Minibinder design against the glycine-tRNA ligase beta subunit

The binder covered a mostly helical surface of the glycine-tRNA ligase beta subunit from Pseudomonadota, where nonpolar side chains lay among charged ones and a few loops. It was a 69-residue minibinder with two helices. All structures and binding effects here were computed, not measured, and may be mistaken.

Target sequence, possibly a single domain: MSYFRTLEEAAALAAANKRVSNILAKADDPVHASLQAALLKDPAEITLATHLVVLLEKLQPMFETGRYQDALVELAALREPVDAFFDSVMVMAEDNQVRVNRLTLLSQLRELFLQVADISLLQ

Starting binder: MSSSSSKKAKFLLVEAAIILMFLLELRLEIYDPDEGGGEDEKKELEEKLKFFEKFFEKILEKFEEEEKN

Predicted complex (target, then binder):
């Protein structure tokens, strides 16, 4: 009883949830391109990629042991790196290799979020 | 099996992930907007971004409350 959503919050969550559900309904098997570390020149890119790699390794044990608050804390730690990335990094870089690498990083981040959202399907 | 508090924490984690993915999509749209909309459309997207950031903070607060209980 201590947690209420406003109508705006409820509508926003429903819209976001529908988007994720549509993506999950159409998902193929995960296909990932490898990040090219040499192309991560911006400190914000490096920081985001580092958090992502670490989190990918830490989350699965947390799910298996029911440590969901610990997982949320780790997931929340991505907010600042993501903000810094968009503040300082041009995703659509003129160099094709840099641009593809940046899109790969964002795709892997999206896959991480989808994997976490997908745990509701495996009870 | 896990307690009801653990099941609630699992739901909040899933909601947080959905919100973080939506925030990522909002940031991509702000960064590379369709032309035409200009400042008004970008301002609306930035207000949505702030709203979902506050919403995420509320989820973290709720987790902290559930951990104490």

A script chose the changes, all of them in the binder. Each candidate was built on and compared with the incumbent, the best design up to that point.

Candidate 1. With I18T/F56Y/K62V, the complex was predicted to be far less stable, and no reliable pose emerged. In the starting binder, I18 on the first helix had touched target A16 and N17. On the second helix, F56 had rested against target A76 and R79, and K62 against target Y3. Each of these surfaces changed in size or polarity, so the loss could not be assigned to any one.

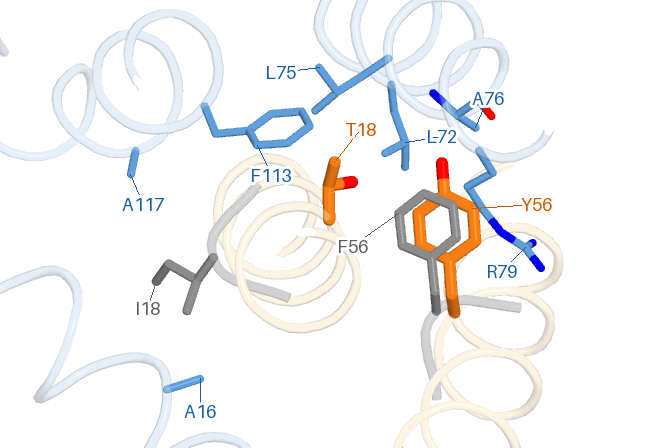
I18T and F56Y overlaid on the earlier pose near target A16, A76 and R79, with old side chains gray, new ones orange and target residues blue. In every panel, a dashed line is a polar contact in that particular model; the discussion ignores those that don't recur across predictions.

Candidate 2. Put simply, L13F/L20E/E57T made the modelled binder stick much less tightly, without a dependable pose. Binder L13 had sat among target Y68, A71, L72 and V116, binder L20 had met target L75, R79 and F113, and binder E57 had formed a salt bridge with target R79. Burying a carboxylate at position 20 was a plausible cost, as was crowding at 13, but neither was tested alone.

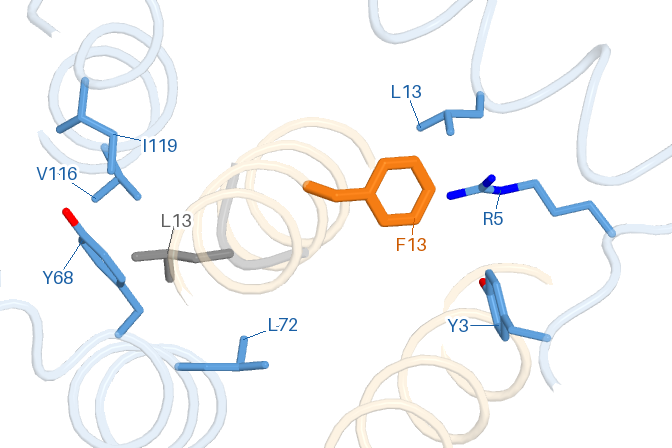
L13F overlaid on the earlier pose, with target Y68, L72 and V116.

Candidate 3. The E25Q/Y31L/F52W variant was predicted to be a far worse binder than the incumbent and could not be placed with confidence. Binder E25 had paired with target R19 and R110, a charge pairing that glutamine cannot provide. Binder Y31 had lain against target F86, M90 and V91 and hydrogen-bonded to the V91 backbone, which a leucine side chain cannot do. F52W also added bulk where the binder met target A12.

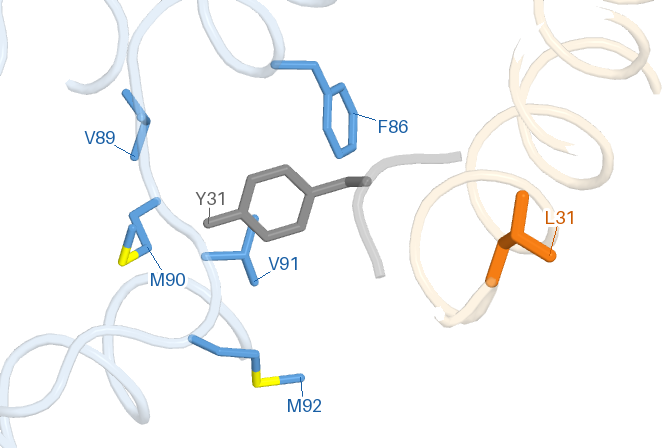
Y31L overlaid on the earlier pose, with target F86, M90 and V91.

Candidate 4. Once the binder acquired I18Q/E25D, the complex was predicted to be more stable, and this became the incumbent. Binder residue 18 moved from target A16 and N17 to target F4. The shorter D25 kept the salt bridge with target R110, gave up the one with R19 and touched V20. Binder E15 also lost its salt bridge with target R5. The interface seemed to have rearranged, and the contacts did not show which change helped.

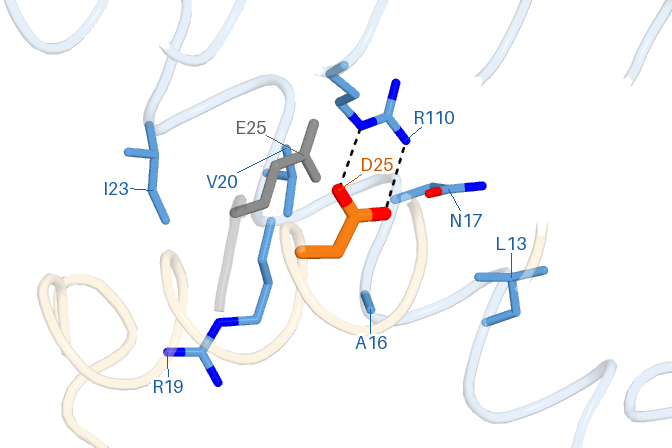
E25D with target R19, V20 and R110.

Candidate 5. A17M/L24K was expected to make the binder stick far less tightly, and it left no trustworthy pose. The small binder A17 had fitted against target V116 and A117, while binder L24 had nestled among target F86, L109, R110 and F113. Methionine may have needed more room than was available, and lysine would have brought a positive charge into a mostly oily patch beside an arginine.

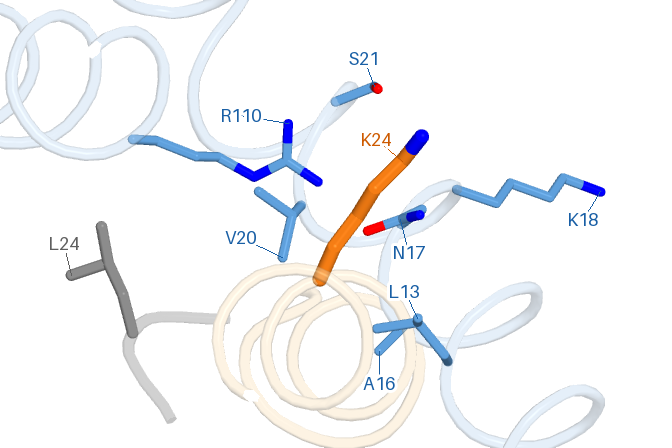
L24K overlaid on the earlier pose, with target V20, S21 and R110.

Candidate 6. The R27E/F56D variant was a much worse binder than the incumbent in the prediction, with no convincing placement. Binder R27 had formed a salt bridge with target D83 and leaned on F86, so the reversal would have set acid against acid. F56D removed the ring that had covered target A76 and R79. Either could have accounted for the result.

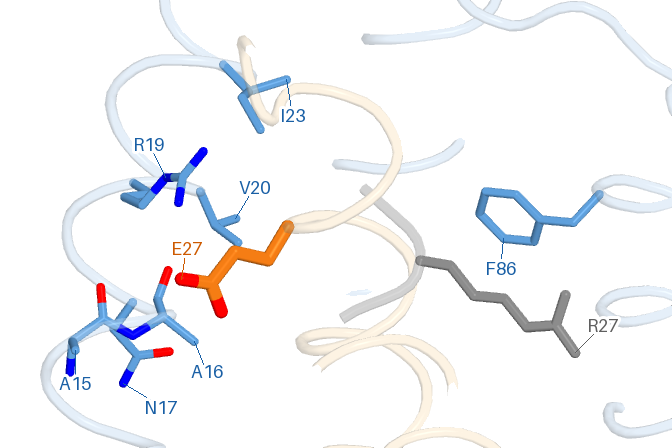
R27E overlaid on the earlier pose, with target R19, I23 and F86.

Candidate 7. With S5Y/L20W/L28I in the binder, the computed complex was far less stable and its pose uncertain. Binder S5 had only grazed target Q69, and binder L28 had touched target I23. Binder L20 had occupied the space by target L75, R79 and F113, where a rigid indole may have been too large, although the other changes could also have contributed.

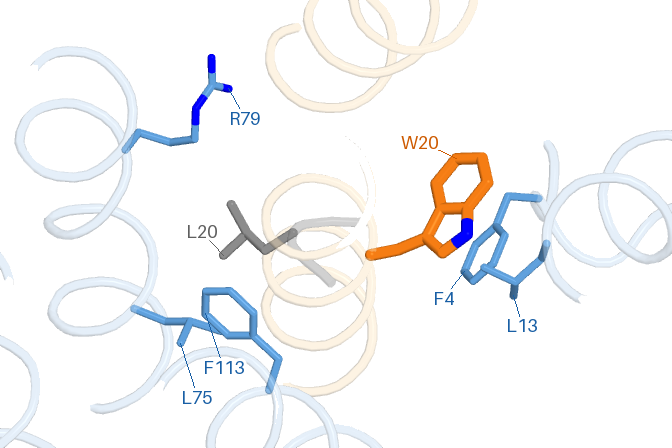
L20W overlaid on the earlier pose, with target L75, R79 and F113.

Candidate 8. In short, K10R/L12D made the binder stick much less tightly in the model, and no reliable pose was found. Binder K10 had lain along target Y68 and I119, while binder L12 had just brushed target L72. Arginine preserved the charge at 10, so the more drastic swap of leucine for aspartate, a poor helix former, was the likelier cause.

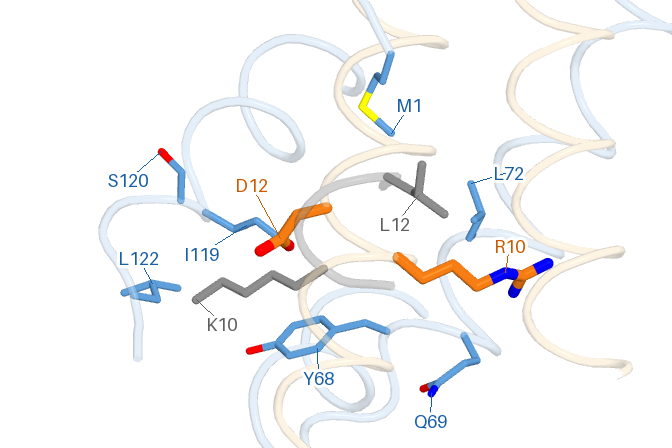
K10R and L12D overlaid on the earlier pose, with target Y68, L72 and I119.

Candidate 9. The S6L variant was predicted to bind far worse than the incumbent and had no dependable pose. Binder S6, early in the first helix, had made only glancing contact with target G66 and Y68. Leucine may have lacked room there, but such faint contacts did not explain so large an effect.

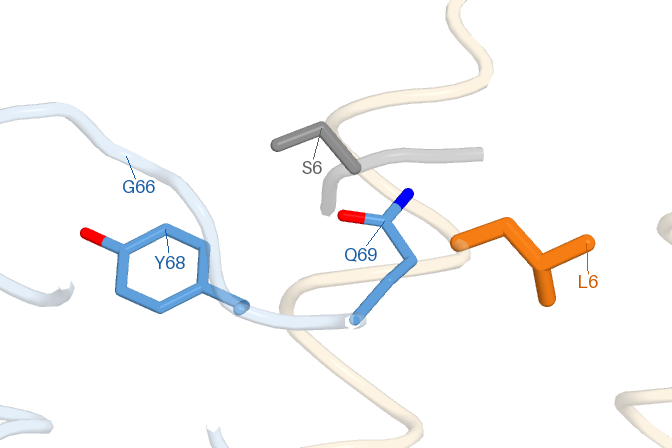
S6L overlaid on the earlier pose, with target G66, Y68 and Q69.

Candidate 10. Given A9V/A17V, the complex was predicted to be less stable. Binder V9 kept the alanine's contacts with target Y68 and Q69, while binder V17 still met target V116 but traded A117 for F113. Binder L13 lost touch with target A71, among other losses. The added bulk may have nudged the first helix out of its seat, and valine also suits helices less well than alanine.

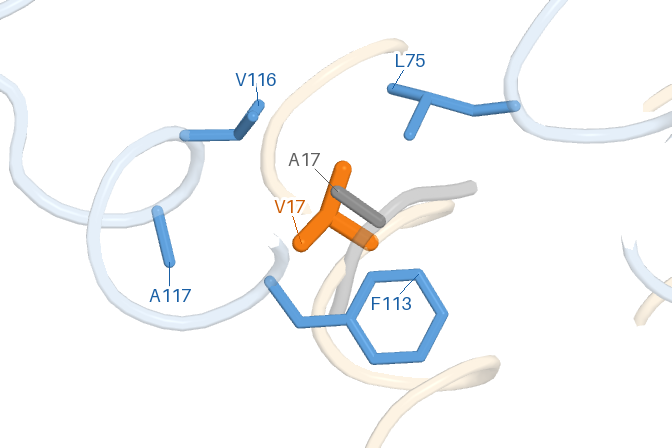
A17V with target F113, V116 and A117.

Candidate 11. L13I/A17L/E35D made the binder stick far less tightly by prediction, leaving its position unresolved. Binder L13 and A17, a helical turn apart, had both pressed on target V116, and E35 in the binder's loop had touched target R19. Reshaping both helix residues probably spoiled a close fit. As with methionine and valine, a larger residue at 17 came with a loss, though never as the only change.

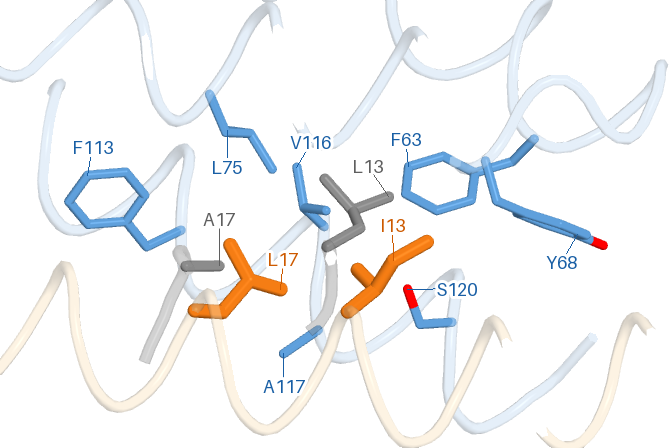
L13I and A17L, with target Y68, V116 and A117.

Candidate 12. The F22E variant was predicted to be a better binder than the incumbent and replaced it. Binder F22 had touched target L13, whereas E22 lay against target A16. Binder E15 regained its salt bridge with target R5, and binder L23 reached target R79. The gain belonged to this single change, perhaps because removing the ring let the helix settle differently and an acid suited the neighborhood of target R19.

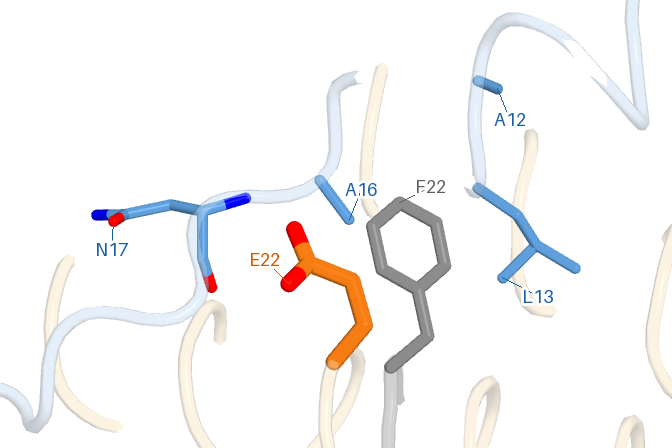
F22E with target L13, A16 and N17.

Candidate 13. When the binder acquired E15Q/L28F/Y31Q, the modelled complex was more stable, making this the incumbent. At binder position 15, a hydrogen bond to target R5 replaced the salt bridge. Binder L28 had touched target S21, L24 and F86, while F28 spread across target N22, I23, K26, F86, V91, M92 and L103. Binder Y31 had hydrogen-bonded to the backbone of target V91 and M92; Q31 did so at F86, V89 and V91. Binder E22 also gained a salt bridge with target R19. A ring filling the hollow beside an amide bonding to the loop offered a likely explanation, but no change was isolated.

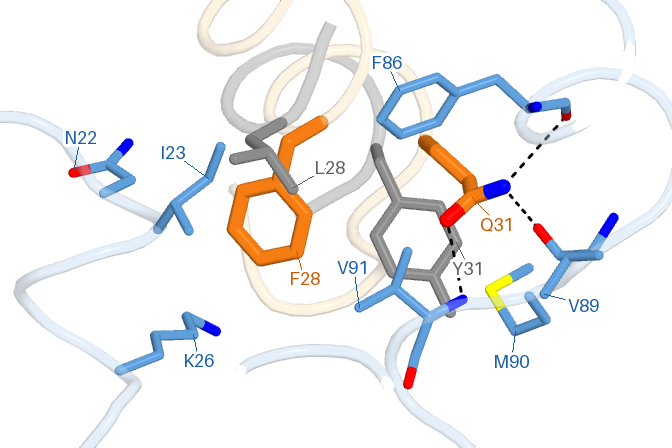
L28F and Y31Q, with target I23, K26, F86, V89 and V91.

Candidate 14. Put simply, K10R/L60V left the binder predicted to stick about as before, so the incumbent stayed. Binder R10 kept target Y68 and exchanged I119 and S120 for Q123. Binder residue 60 only skimmed target A76 as either leucine or valine. The salt bridge between binder E57 and target R79 disappeared without evident cost. That arginine was tolerated here pointed further toward L12D as the problem in candidate 8.

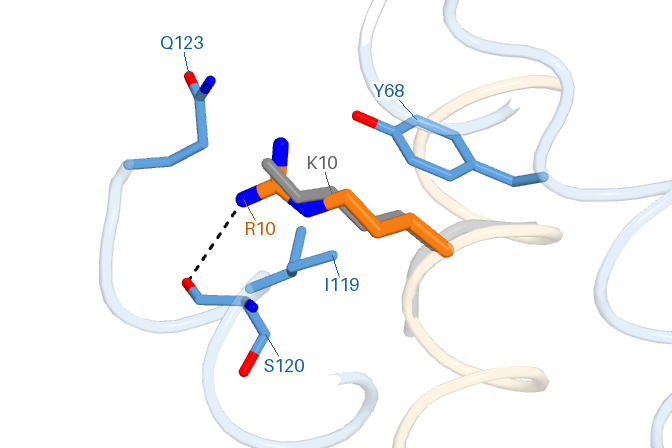
K10R with target Y68, I119, S120 and Q123.

Candidate 15. The F55M/E64A variant was computed to be about as good a binder as the incumbent and was not kept. Binder F55 had covered target R5, E9 and L13, while M55 touched target F4 and E9. Binder residue 64 had no lasting contact in either form. The hydrogen bond from binder Q15 to target R5 was lost, suggesting that neither it nor the ring at 55 was essential.

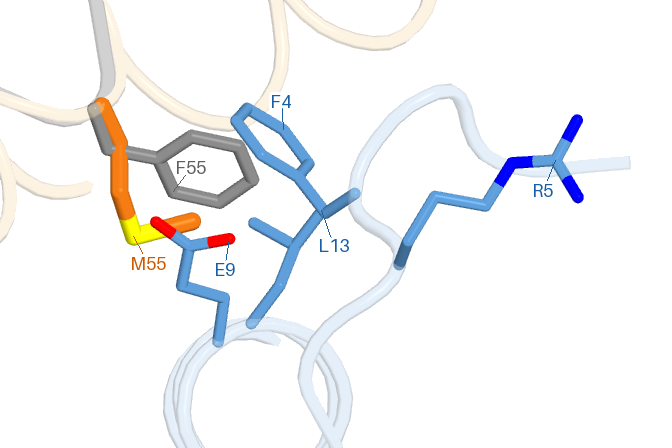
F55M with target F4, R5, E9 and L13.

Candidate 16. With L13Y/Q31L/K58M, the complex was predicted to be far less stable. Binder Y13 retained the leucine's partners and reached target L59 and F63, possibly burying its hydroxyl among nonpolar groups. Binder L31 touched target F86 and V91 but lost the glutamine's backbone hydrogen bonds. Binder M58 gave up the lysine's salt bridge with target E9 and its bond to the target F4 backbone. The lost polar bonds may have outweighed any added packing.

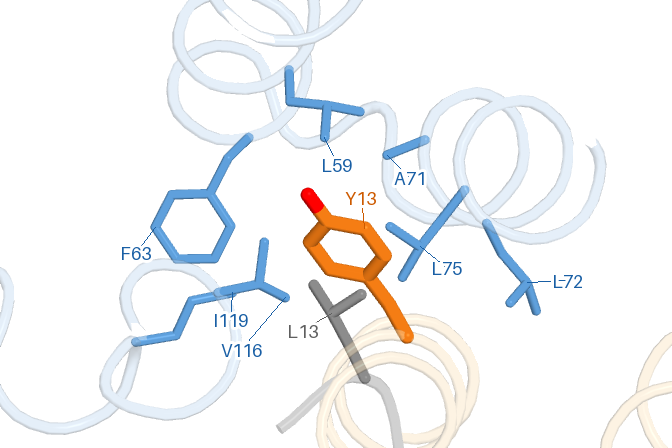
L13Y with target L59, F63, L72 and V116.

Candidate 17. Q31E/F55A was expected to leave the binder sticking much as before, and the incumbent remained. Binder E31 kept a backbone hydrogen bond to target V91 and contact with M90, but lost the bonds to F86 and V89. Binder A55 made no sustained contact, again suggesting that the ring was dispensable. Tyrosine, glutamine and glutamate at 31 all bonded to the target loop, whereas leucine, which could not, appeared only in candidates that fared badly.

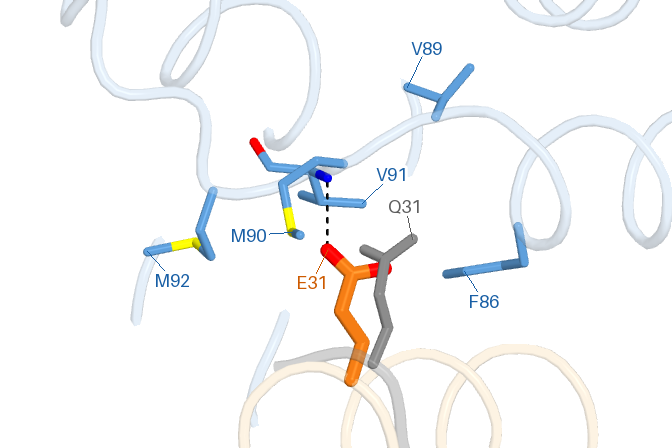
Q31E with target F86, V89, M90 and V91.

Candidate 18. The L20M/F55M/E67A variant was predicted to bind about as well as the incumbent and did not displace it. Binder M20 kept target L75, R79 and F113 and added L78. Binder M55 retained only target E9, and binder A67 lost a faint contact with target Q69. Unlike glutamate or tryptophan, methionine at 20 was both nonpolar and flexible, which probably let it stand in for leucine.

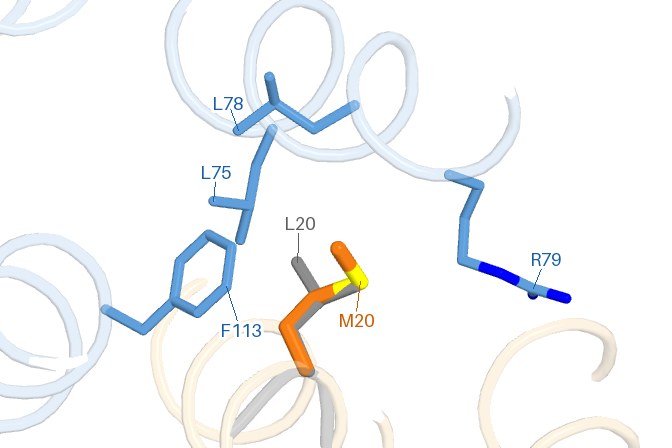
L20M with target L75, L78, R79 and F113.

The best design overall was candidate 13, carrying E15Q/I18Q/F22E/E25D/L28F/Y31Q. It was predicted to bind far better than the starting binder, with a confidently modelled interface.

Final binder: MSSSSSKKAKFLLVQAAQILMELLDLRFEIQDPDEGGGEDEKKELEEKLKFFEKFFEKILEKFEEEEKN

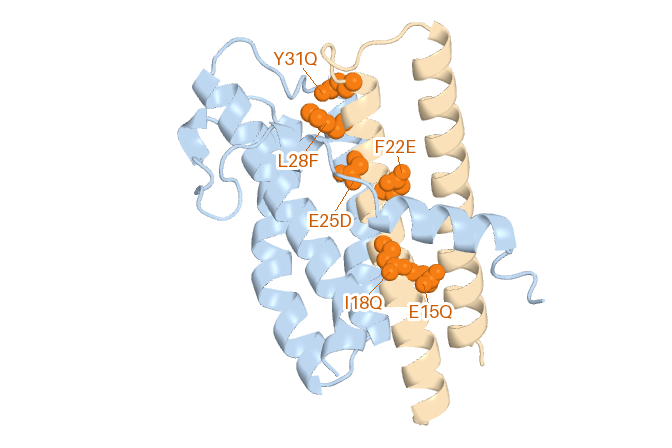
The final complex, with the target pale blue, the binder pale orange and side chains that differ from the start as orange spheres.

The predictions favored a nonpolar stripe along the binder's first helix: leucine at 13 against target Y68, L72 and V116, alanine at 17 against target V116 and A117, leucine or methionine at 20 by target L75 and F113, and M21 and L24 near target R110. Farther along, they favored phenylalanine at binder position 28, between target I23 and F86, and a side chain at 31 able to hydrogen-bond to the target backbone around V91.

Around this stripe, the favored design had glutamine at binder positions 15 and 18, acids at 22 and 25 facing target R19 and R110, and R27 facing target D83 and D87. Its second helix kept F56 against target A76 and R79, and K58 beside target E9. Binder positions 55, 60, 64 and 67 tolerated the replacements tried, and 10 accepted either lysine or arginine.

The predictions argued against leucine at binder position 6 and, less firmly because those changes came in groups, against extra bulk at 17, replacing L13 or F56, charge at 12, 20 or 24, tryptophan at 20, an acid at 27 and leucine at 31.